Target, terminase: MARVKRETMRKRIEKDLMNQLKEKKIVGNHYADLIQDYLSLWDLKCVLFDDIEEIGIKVSGMHGPKSNPSITDLHKTNDRMIKILDALGLEASAEEQKTPSKPKSSAKDLT

Starting minibinder: SEPELRKYAKELVREIVEASKAKGMSNVEDLSMNAKIFFARILRGNAAHAARKLETLKKLGLPGEFLDKMKAVLDKLEASQ

The two are predicted to dock like this:
Amino acid sequence: MARVKRETMRKRIEKDLMNQLKEKKIVGNHYADLIQDYLSLWDLKCVLFDDIEEIGIKVSGMHGPKSNPSITDLHKTNDRMIKILDALGLEASAEEQKTPSKPKSSAKDLT
Amino acid sequence: SEPELRKYAKELVREIVEASKAKGMSNVEDLSMNAKIFFARILRGNAAHAARKLETLKKLGLPGEFLDKMKAVLDKLEASQ
Repeated sequence: MARVKRETMRKRIEKDLMNQLKEKKIVGNHYADLIQDYLSLWDLKCVLFDDIEEIGIKVSGMHGPKSNPSITDLHKTNDRMIKILDALGLEASAEEQKTPSKPKSSAKDLT
Repeated sequence: SEPELRKYAKELVREIVEASKAKGMSNVEDLSMNAKIFFARILRGNAAHAARKLETLKKLGLPGEFLDKMKAVLDKLEASQ
């Protein structure tokens, strides 16, 4: 359920970024490769959100509770995505500005 | 399994960061991020794009011990196709 919605969002993000490239008349295989990197980073961002939601913002550390490392990784992932957009001269898709839908457990409604 | 692969990926990226810092490499963040992209592509089942990212990591100077481990993951994905 959530994976299907994320795949739809992913396709819309890709289409929006490709349309922006076309509108700016940016061409070249390097730019297509950067879009694929961006989408892979978006996939990673989704995994990091799921980890933080499942495990929480604090985890057991060697010396007691500490921040979940996925929080730092999320920031780094976002920073790299911004750098890609800057290199391409593009704007983030409006789709990404929407709050991700709360994960829905469809198992709750099954008999 | 996907949970085991995610755990393995996190640990390997951590090792890459630590080893690259210990060697004084100037591109630690690039290595770390490209390794994360590689595993994101593995998790999606995209062997072709994961293979291209592995080549990028080699060109960035990722030590061979890490390239070998990542190649093994890629080979397992390709075998499962």

All structures and binding outcomes described here are computational predictions, not measurements.

The first mutant carries R44K, in the binder's second helix, and computed binding goes down sharply. Arg44 forms salt bridges with the target's Glu7 and Asp43 and lies against its Arg10, despite their like charges. With lysine, the binder has no reliable placement on the target. The positive charge is preserved, so the site probably depends on arginine's reach or its broad, flat guanidinium group.

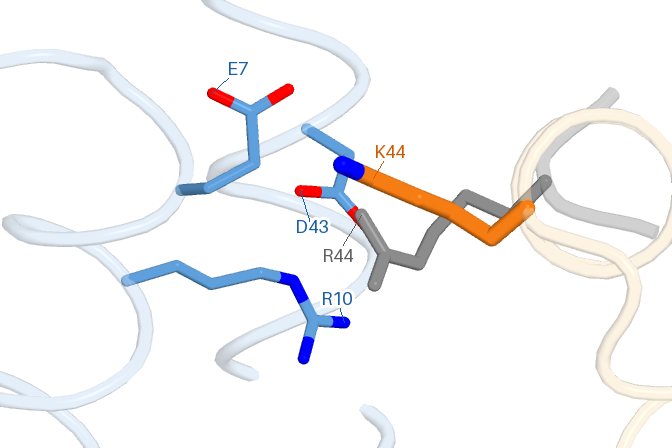
R44K, with the old side chain in gray, the new one in orange, and target residues Glu7, Arg10 and Asp43 in blue. Throughout, dashed lines are the polar contacts of just the one model drawn; only those that persist from model to model count as bonds in the text.

E29Y, earlier in the same helix, brings a large predicted loss. Glu29 rests against the target's Lys76 and pairs with its charge. Tyrosine is neutral and bulkier, and either property could be at fault, but the mutant's position is too uncertain to tell.

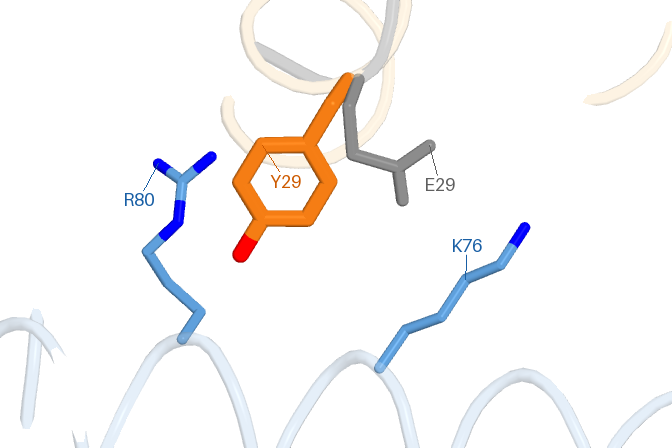
E29Y, superimposed on the earlier design's pose, with target Lys76 and Arg80.

The mutation A40R is predicted to be very harmful. Ala40, in helix 2, only grazes the target's Ser40, and with arginine there no dependable complex emerges. There may be too little room between the two proteins for a long, charged side chain.

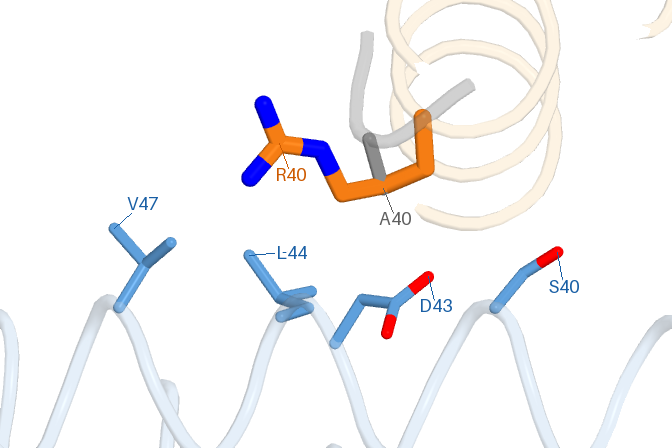
A40R with target Ser40, Asp43, Leu44 and Val47.

With R44Q, computed binding falls steeply. Glutamine can form hydrogen bonds, but it has no charge to replace the salt bridges from Arg44 to the target's Glu7 and Asp43. As with lysine, the binding arrangement becomes uncertain, suggesting that neither charge nor polarity alone is enough.

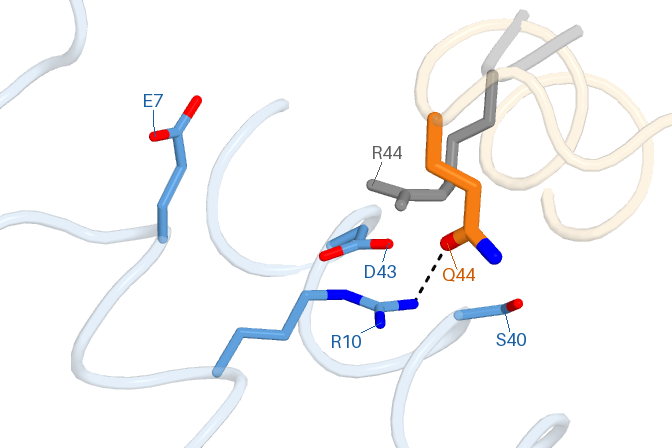
R44Q with target Glu7, Arg10, Ser40 and Asp43.

Combining R44A with R52D gives a large predicted loss. Alanine removes the group that pairs with the target's Glu7 and Asp43. In helix 3, aspartate replaces an arginine paired with the target's Asp33, potentially turning attraction into repulsion. The mutant cannot be placed reliably, and the effects of its mutations cannot be separated.

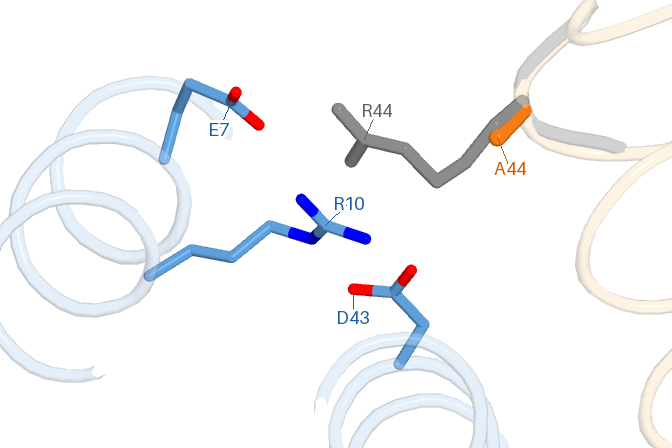
R44A, overlaid on the earlier design's pose, with target Glu7, Arg10 and Asp43.

R52H is predicted to be harmless, with binding about the same. The salt bridge from Arg52 to the target's Asp33 gives way to a glancing contact from the shorter histidine, so this charge pair appears dispensable. The mutation is not kept, and the starting sequence remains the best design so far.

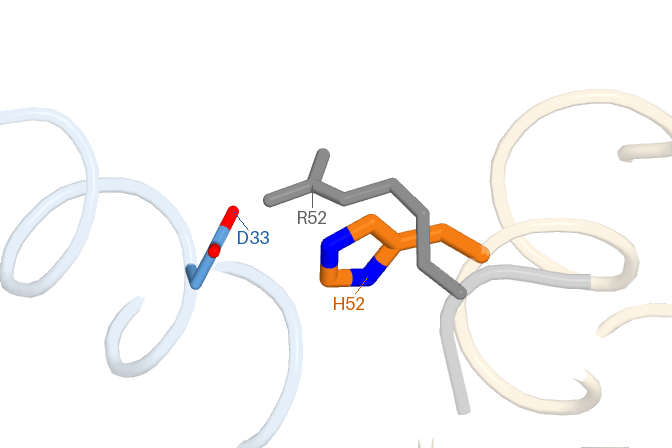
R52H beside target Asp33.

A mutant with both R6H and R41L sends computed binding far down. Arg6, in helix 1, lies against the target's Val47, while Arg41, in helix 2, forms a salt bridge with the target's Asp37 and a hydrogen bond with its Ser40. A leucine side chain can make neither polar interaction. That is a plausible cause, but there is no trustworthy model of the complex, and His6 may share the blame.

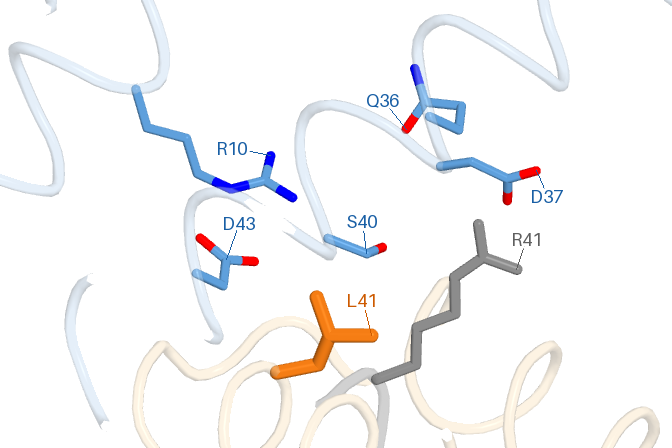
R41L with target Arg10, Gln36, Asp37, Ser40 and Asp43.

K7R and K36R together produce a predicted gain. Position 7, in helix 1, makes no lasting contact with the target before or after. In helix 2, Lys36 touches the target's Leu44 and forms a salt bridge with its Asp73, whereas Arg36 lies against both without that bridge. These contacts do not explain the gain, and neither mutation can be credited alone. Both are carried forward in the new best design so far.

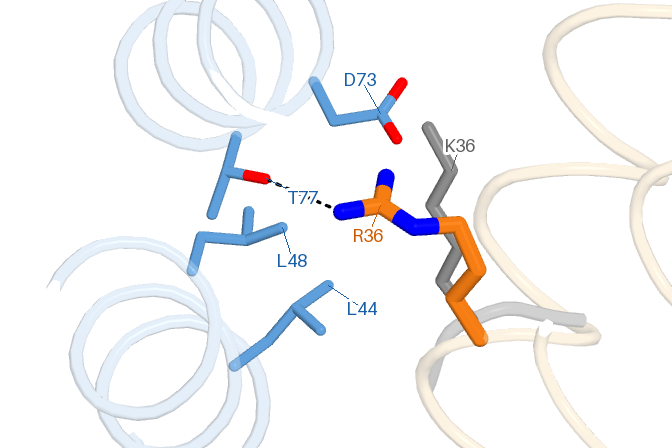
K36R with target Leu44, Leu48, Asp73 and Thr77.

On this background, R44E is predicted to be severely harmful. It puts a negative charge where arginine pairs with the target's Glu7 and Asp43, and the binder no longer has a well-defined position. Repulsion from those acids probably adds to the cost of losing arginine, even with the target's positive Arg10 nearby.

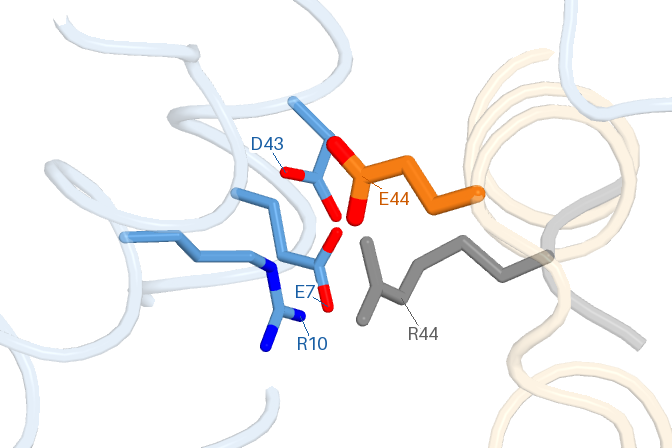
R44E with target Glu7, Arg10 and Asp43.

K10I, in helix 1, leaves computed binding essentially unchanged. The salt bridge from Lys10 to the target's Asp51 disappears, and isoleucine finds no consistent partner. Elsewhere, the binder's Ile37 gains contact with the target's Asp37, while its Glu29 stops resting against the target's Lys76. The bridge may contribute little, or these shifts may offset its loss. Lys10 stays.

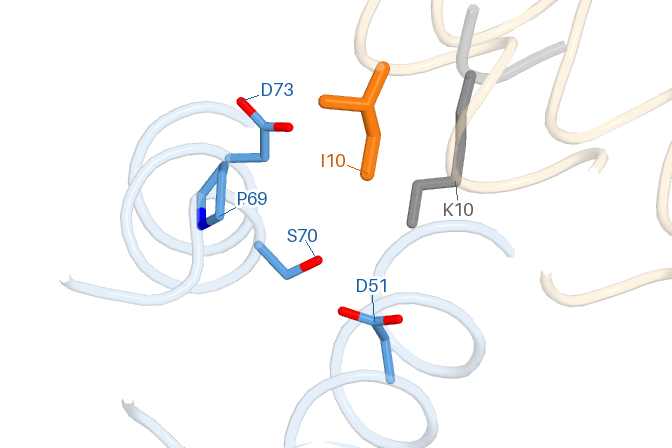
K10I with target Asp51, Pro69, Ser70 and Asp73.

Computed binding drops a long way with I37V. In the best design so far, Ile37 of helix 2 sits against the target's Ser40 and Leu41. Valine is also branched and hydrophobic, and only one carbon smaller, yet the mutant yields no convincing complex. This suggests a close fit that needs the longer side chain.

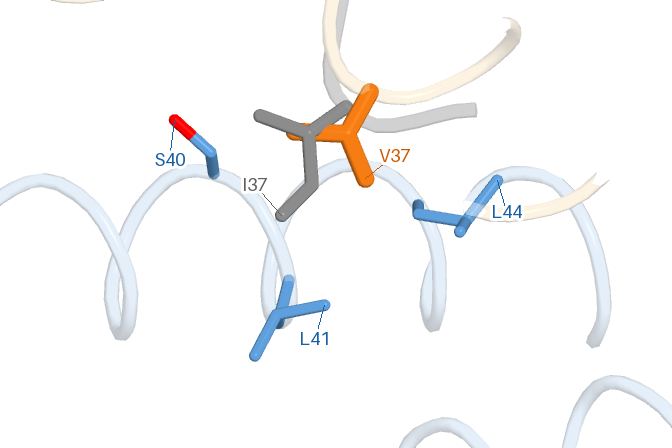
I37V with target Ser40, Leu41 and Leu44.

P3K, near the beginning of helix 1, is predicted to be helpful. Pro3 has no stable contact with the target, whereas Lys3 reaches the target's Glu54 and forms a salt bridge. The binder's Glu29 loses its packing against the target's Lys76, but the new charge pair at the edge of the interface seems to outweigh that. Lys3 joins Arg7 and Arg36 in the best design so far.

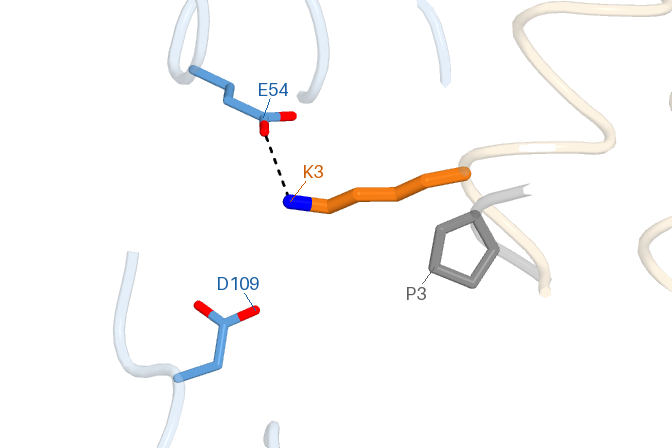
P3K with target Glu54 and Asp109.

R41F results in a large predicted loss. Arg41 pairs with the target's Asp37, donates hydrogen bonds to its Ser40 and the backbone of its Gln36, and also leans on that serine. Phenylalanine offers bulk without charge or side-chain donors, which probably suits this polar patch poorly. Where the mutant would sit is unclear.

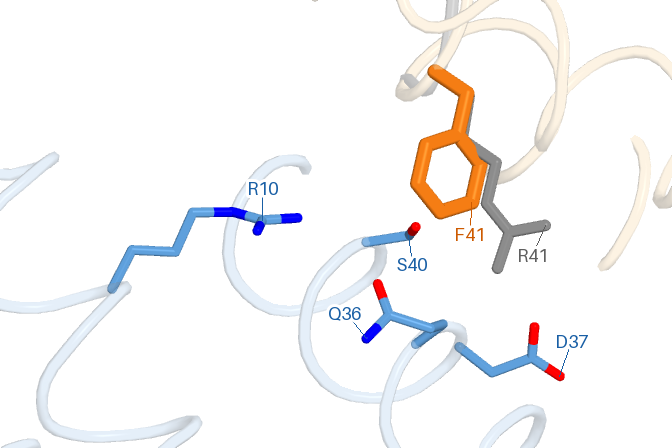
R41F, superimposed on the earlier design's pose, with target Arg10, Gln36, Asp37 and Ser40.

With M33E, in helix 2, computed binding goes down heavily. Met33 nestles among the target's Leu41, Lys76 and Arg80. Glutamate might seem a match for the basic residues, but the mutant has no credible bound arrangement. Methionine may be using the nonpolar surface of the leucine and the long stems of lysine and arginine, where a carboxylate would be costly to bury.

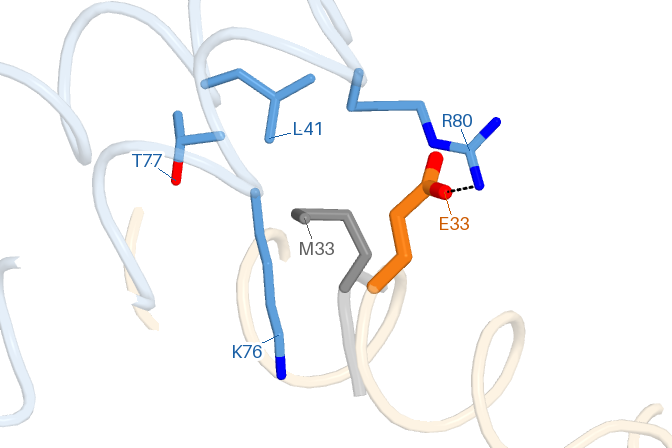
M33E with target Leu41, Lys76, Thr77 and Arg80.

Computed binding goes up with R6F. Where Arg6 lies against only the target's Val47, Phe6 covers Val47, Leu48 and Asp51, and the aromatic ring likely suits this partly hydrophobic patch better. Other contacts shift too. The binder's Lys10 leaves Asp51 for a salt bridge with the target's Asp73 and a hydrogen bond with its Ser70. The binder's Met33 and Arg36 lose their packing against the target's Leu41 and Leu44, respectively, and Arg36 comes near the target's like-charged Lys76. Phe6 is added to the best design so far.

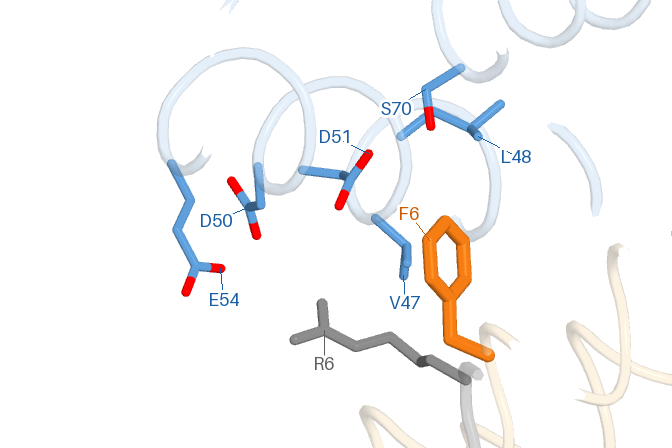
R6F with target Val47, Leu48, Asp50, Asp51, Glu54 and Ser70.

The pair I37L and R41A is predicted to be very harmful. Leu37 keeps isoleucine's contacts with the target's Asp37 and Leu41. Ala41, however, merely brushes the target's Ser40, giving up arginine's salt bridge and hydrogen bonds. Farther away, the binder's Phe6 loses the target's Leu48 and Asp51, and its Lys10 loses the bond to Ser70. New polar contacts from the binder's Glu29, His49 and Arg52 do not make up the difference. The contacts point to the removal of Arg41, although neither mutation is tested alone.

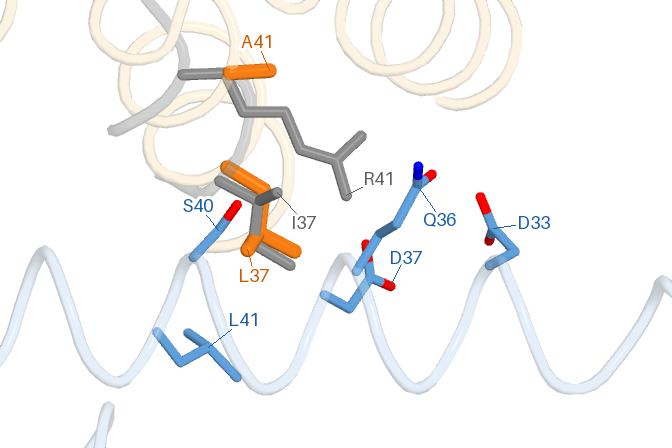
I37L and R41A with target Asp33, Gln36, Asp37, Ser40 and Leu41.

K3H together with M33L gives a predicted loss. His3 hardly reaches the target's Glu54, so the salt bridge made by Lys3 is gone. Leu33 keeps methionine's contact with the target's Arg80 and adds its Leu41, while the binder's Arg36 regains the target's Leu44. The lost bridge may outweigh this extra packing, but branched leucine could also fit less well than flexible methionine.

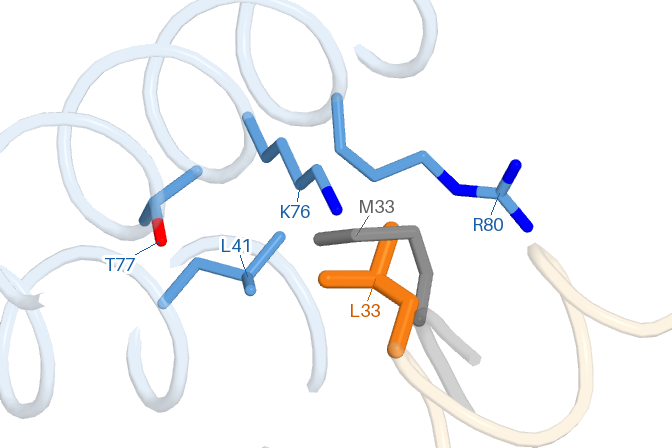
M33L with target Leu41, Lys76, Thr77 and Arg80.

M33E, now made in the design containing Phe6, lowers computed binding, though by less than it does in the earlier background. Glu33 lies against the target's Arg80, as methionine does, without forming a salt bridge, and the binder's Arg52 loses its bridge to the target's Asp33. Bringing a charge into the interface without pairing it is a possible reason for the loss.

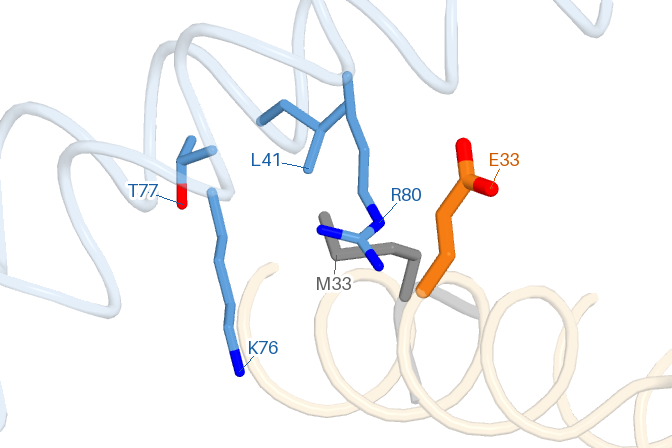
M33E among target Leu41, Lys76, Thr77 and Arg80.

M33Y is predicted to be harmful. Tyr33 retains the contact with the target's Arg80, adds packing against its Leu41 and forms a hydrogen bond with its Asp37. Meanwhile, the binder's Asp30 loses its salt bridge to Arg80. The large ring may disturb that neighbouring pair, costing more than its own new contacts are worth. Met33 stays.

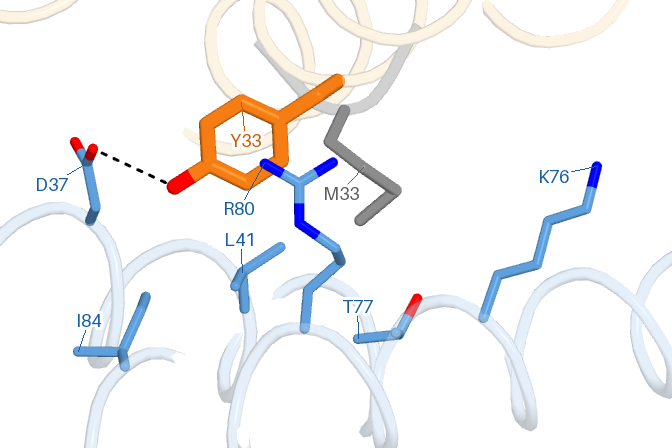
M33Y with target Asp37, Leu41, Lys76, Thr77, Arg80 and Ile84.

The best design overall carries P3K, R6F, K7R and K36R. Its computed binding is far better than that of the starting design, and its interface is modelled with confidence.

Final sequence: SEKELFRYAKELVREIVEASKAKGMSNVEDLSMNARIFFARILRGNAAHAARKLETLKKLGLPGEFLDKMKAVLDKLEASQ

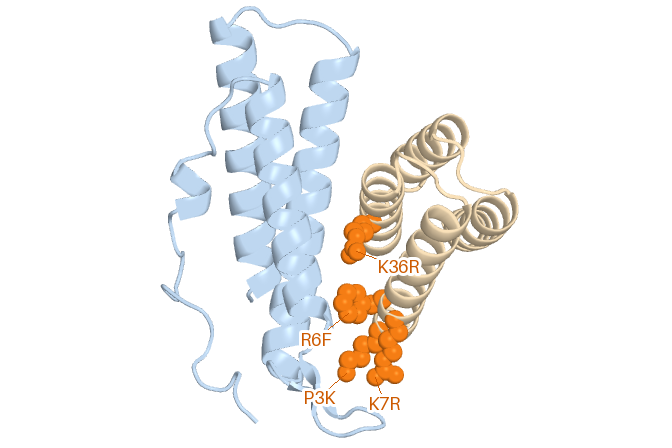
The whole final complex, with the target in pale blue, the binder in pale orange, and the side chains that differ from the start as orange spheres.

Against this target, the predictions favor a binder anchored by arginines in helix 2. Arg44 pairs with the target's Glu7 and Asp43, and even lysine is a poor substitute. Arg41 engages the target's Gln36, Asp37 and Ser40, and every mutant with a nonpolar residue there shows a large predicted loss. Close by, the binder does best with a small alanine rather than arginine at position 40, isoleucine rather than valine at 37, and methionine rather than glutamate or tyrosine at 33.

The favored charges mirror those of the target. In the final model, the binder's acidic Glu29 and Asp30 meet the target's Lys83 and Arg80, while its basic Arg36 and Lys53 meet the target's Asp73 and Asp37. Arg36 is supported only in combination with Arg7. In helix 1, the predictions favor a lysine at position 3 that reaches the target's Glu54, and a phenylalanine at position 6 over the target's Val47 and Leu48. Binder positions 10 and 52 appear more forgiving, since each gives up a salt bridge at little predicted cost in the background tested.

The changes to avoid in the binder, on these predictions, are replacing Arg41 or Arg44, crowding position 40, shortening Ile37, putting an acid at position 33, and placing tyrosine at 29 or 33.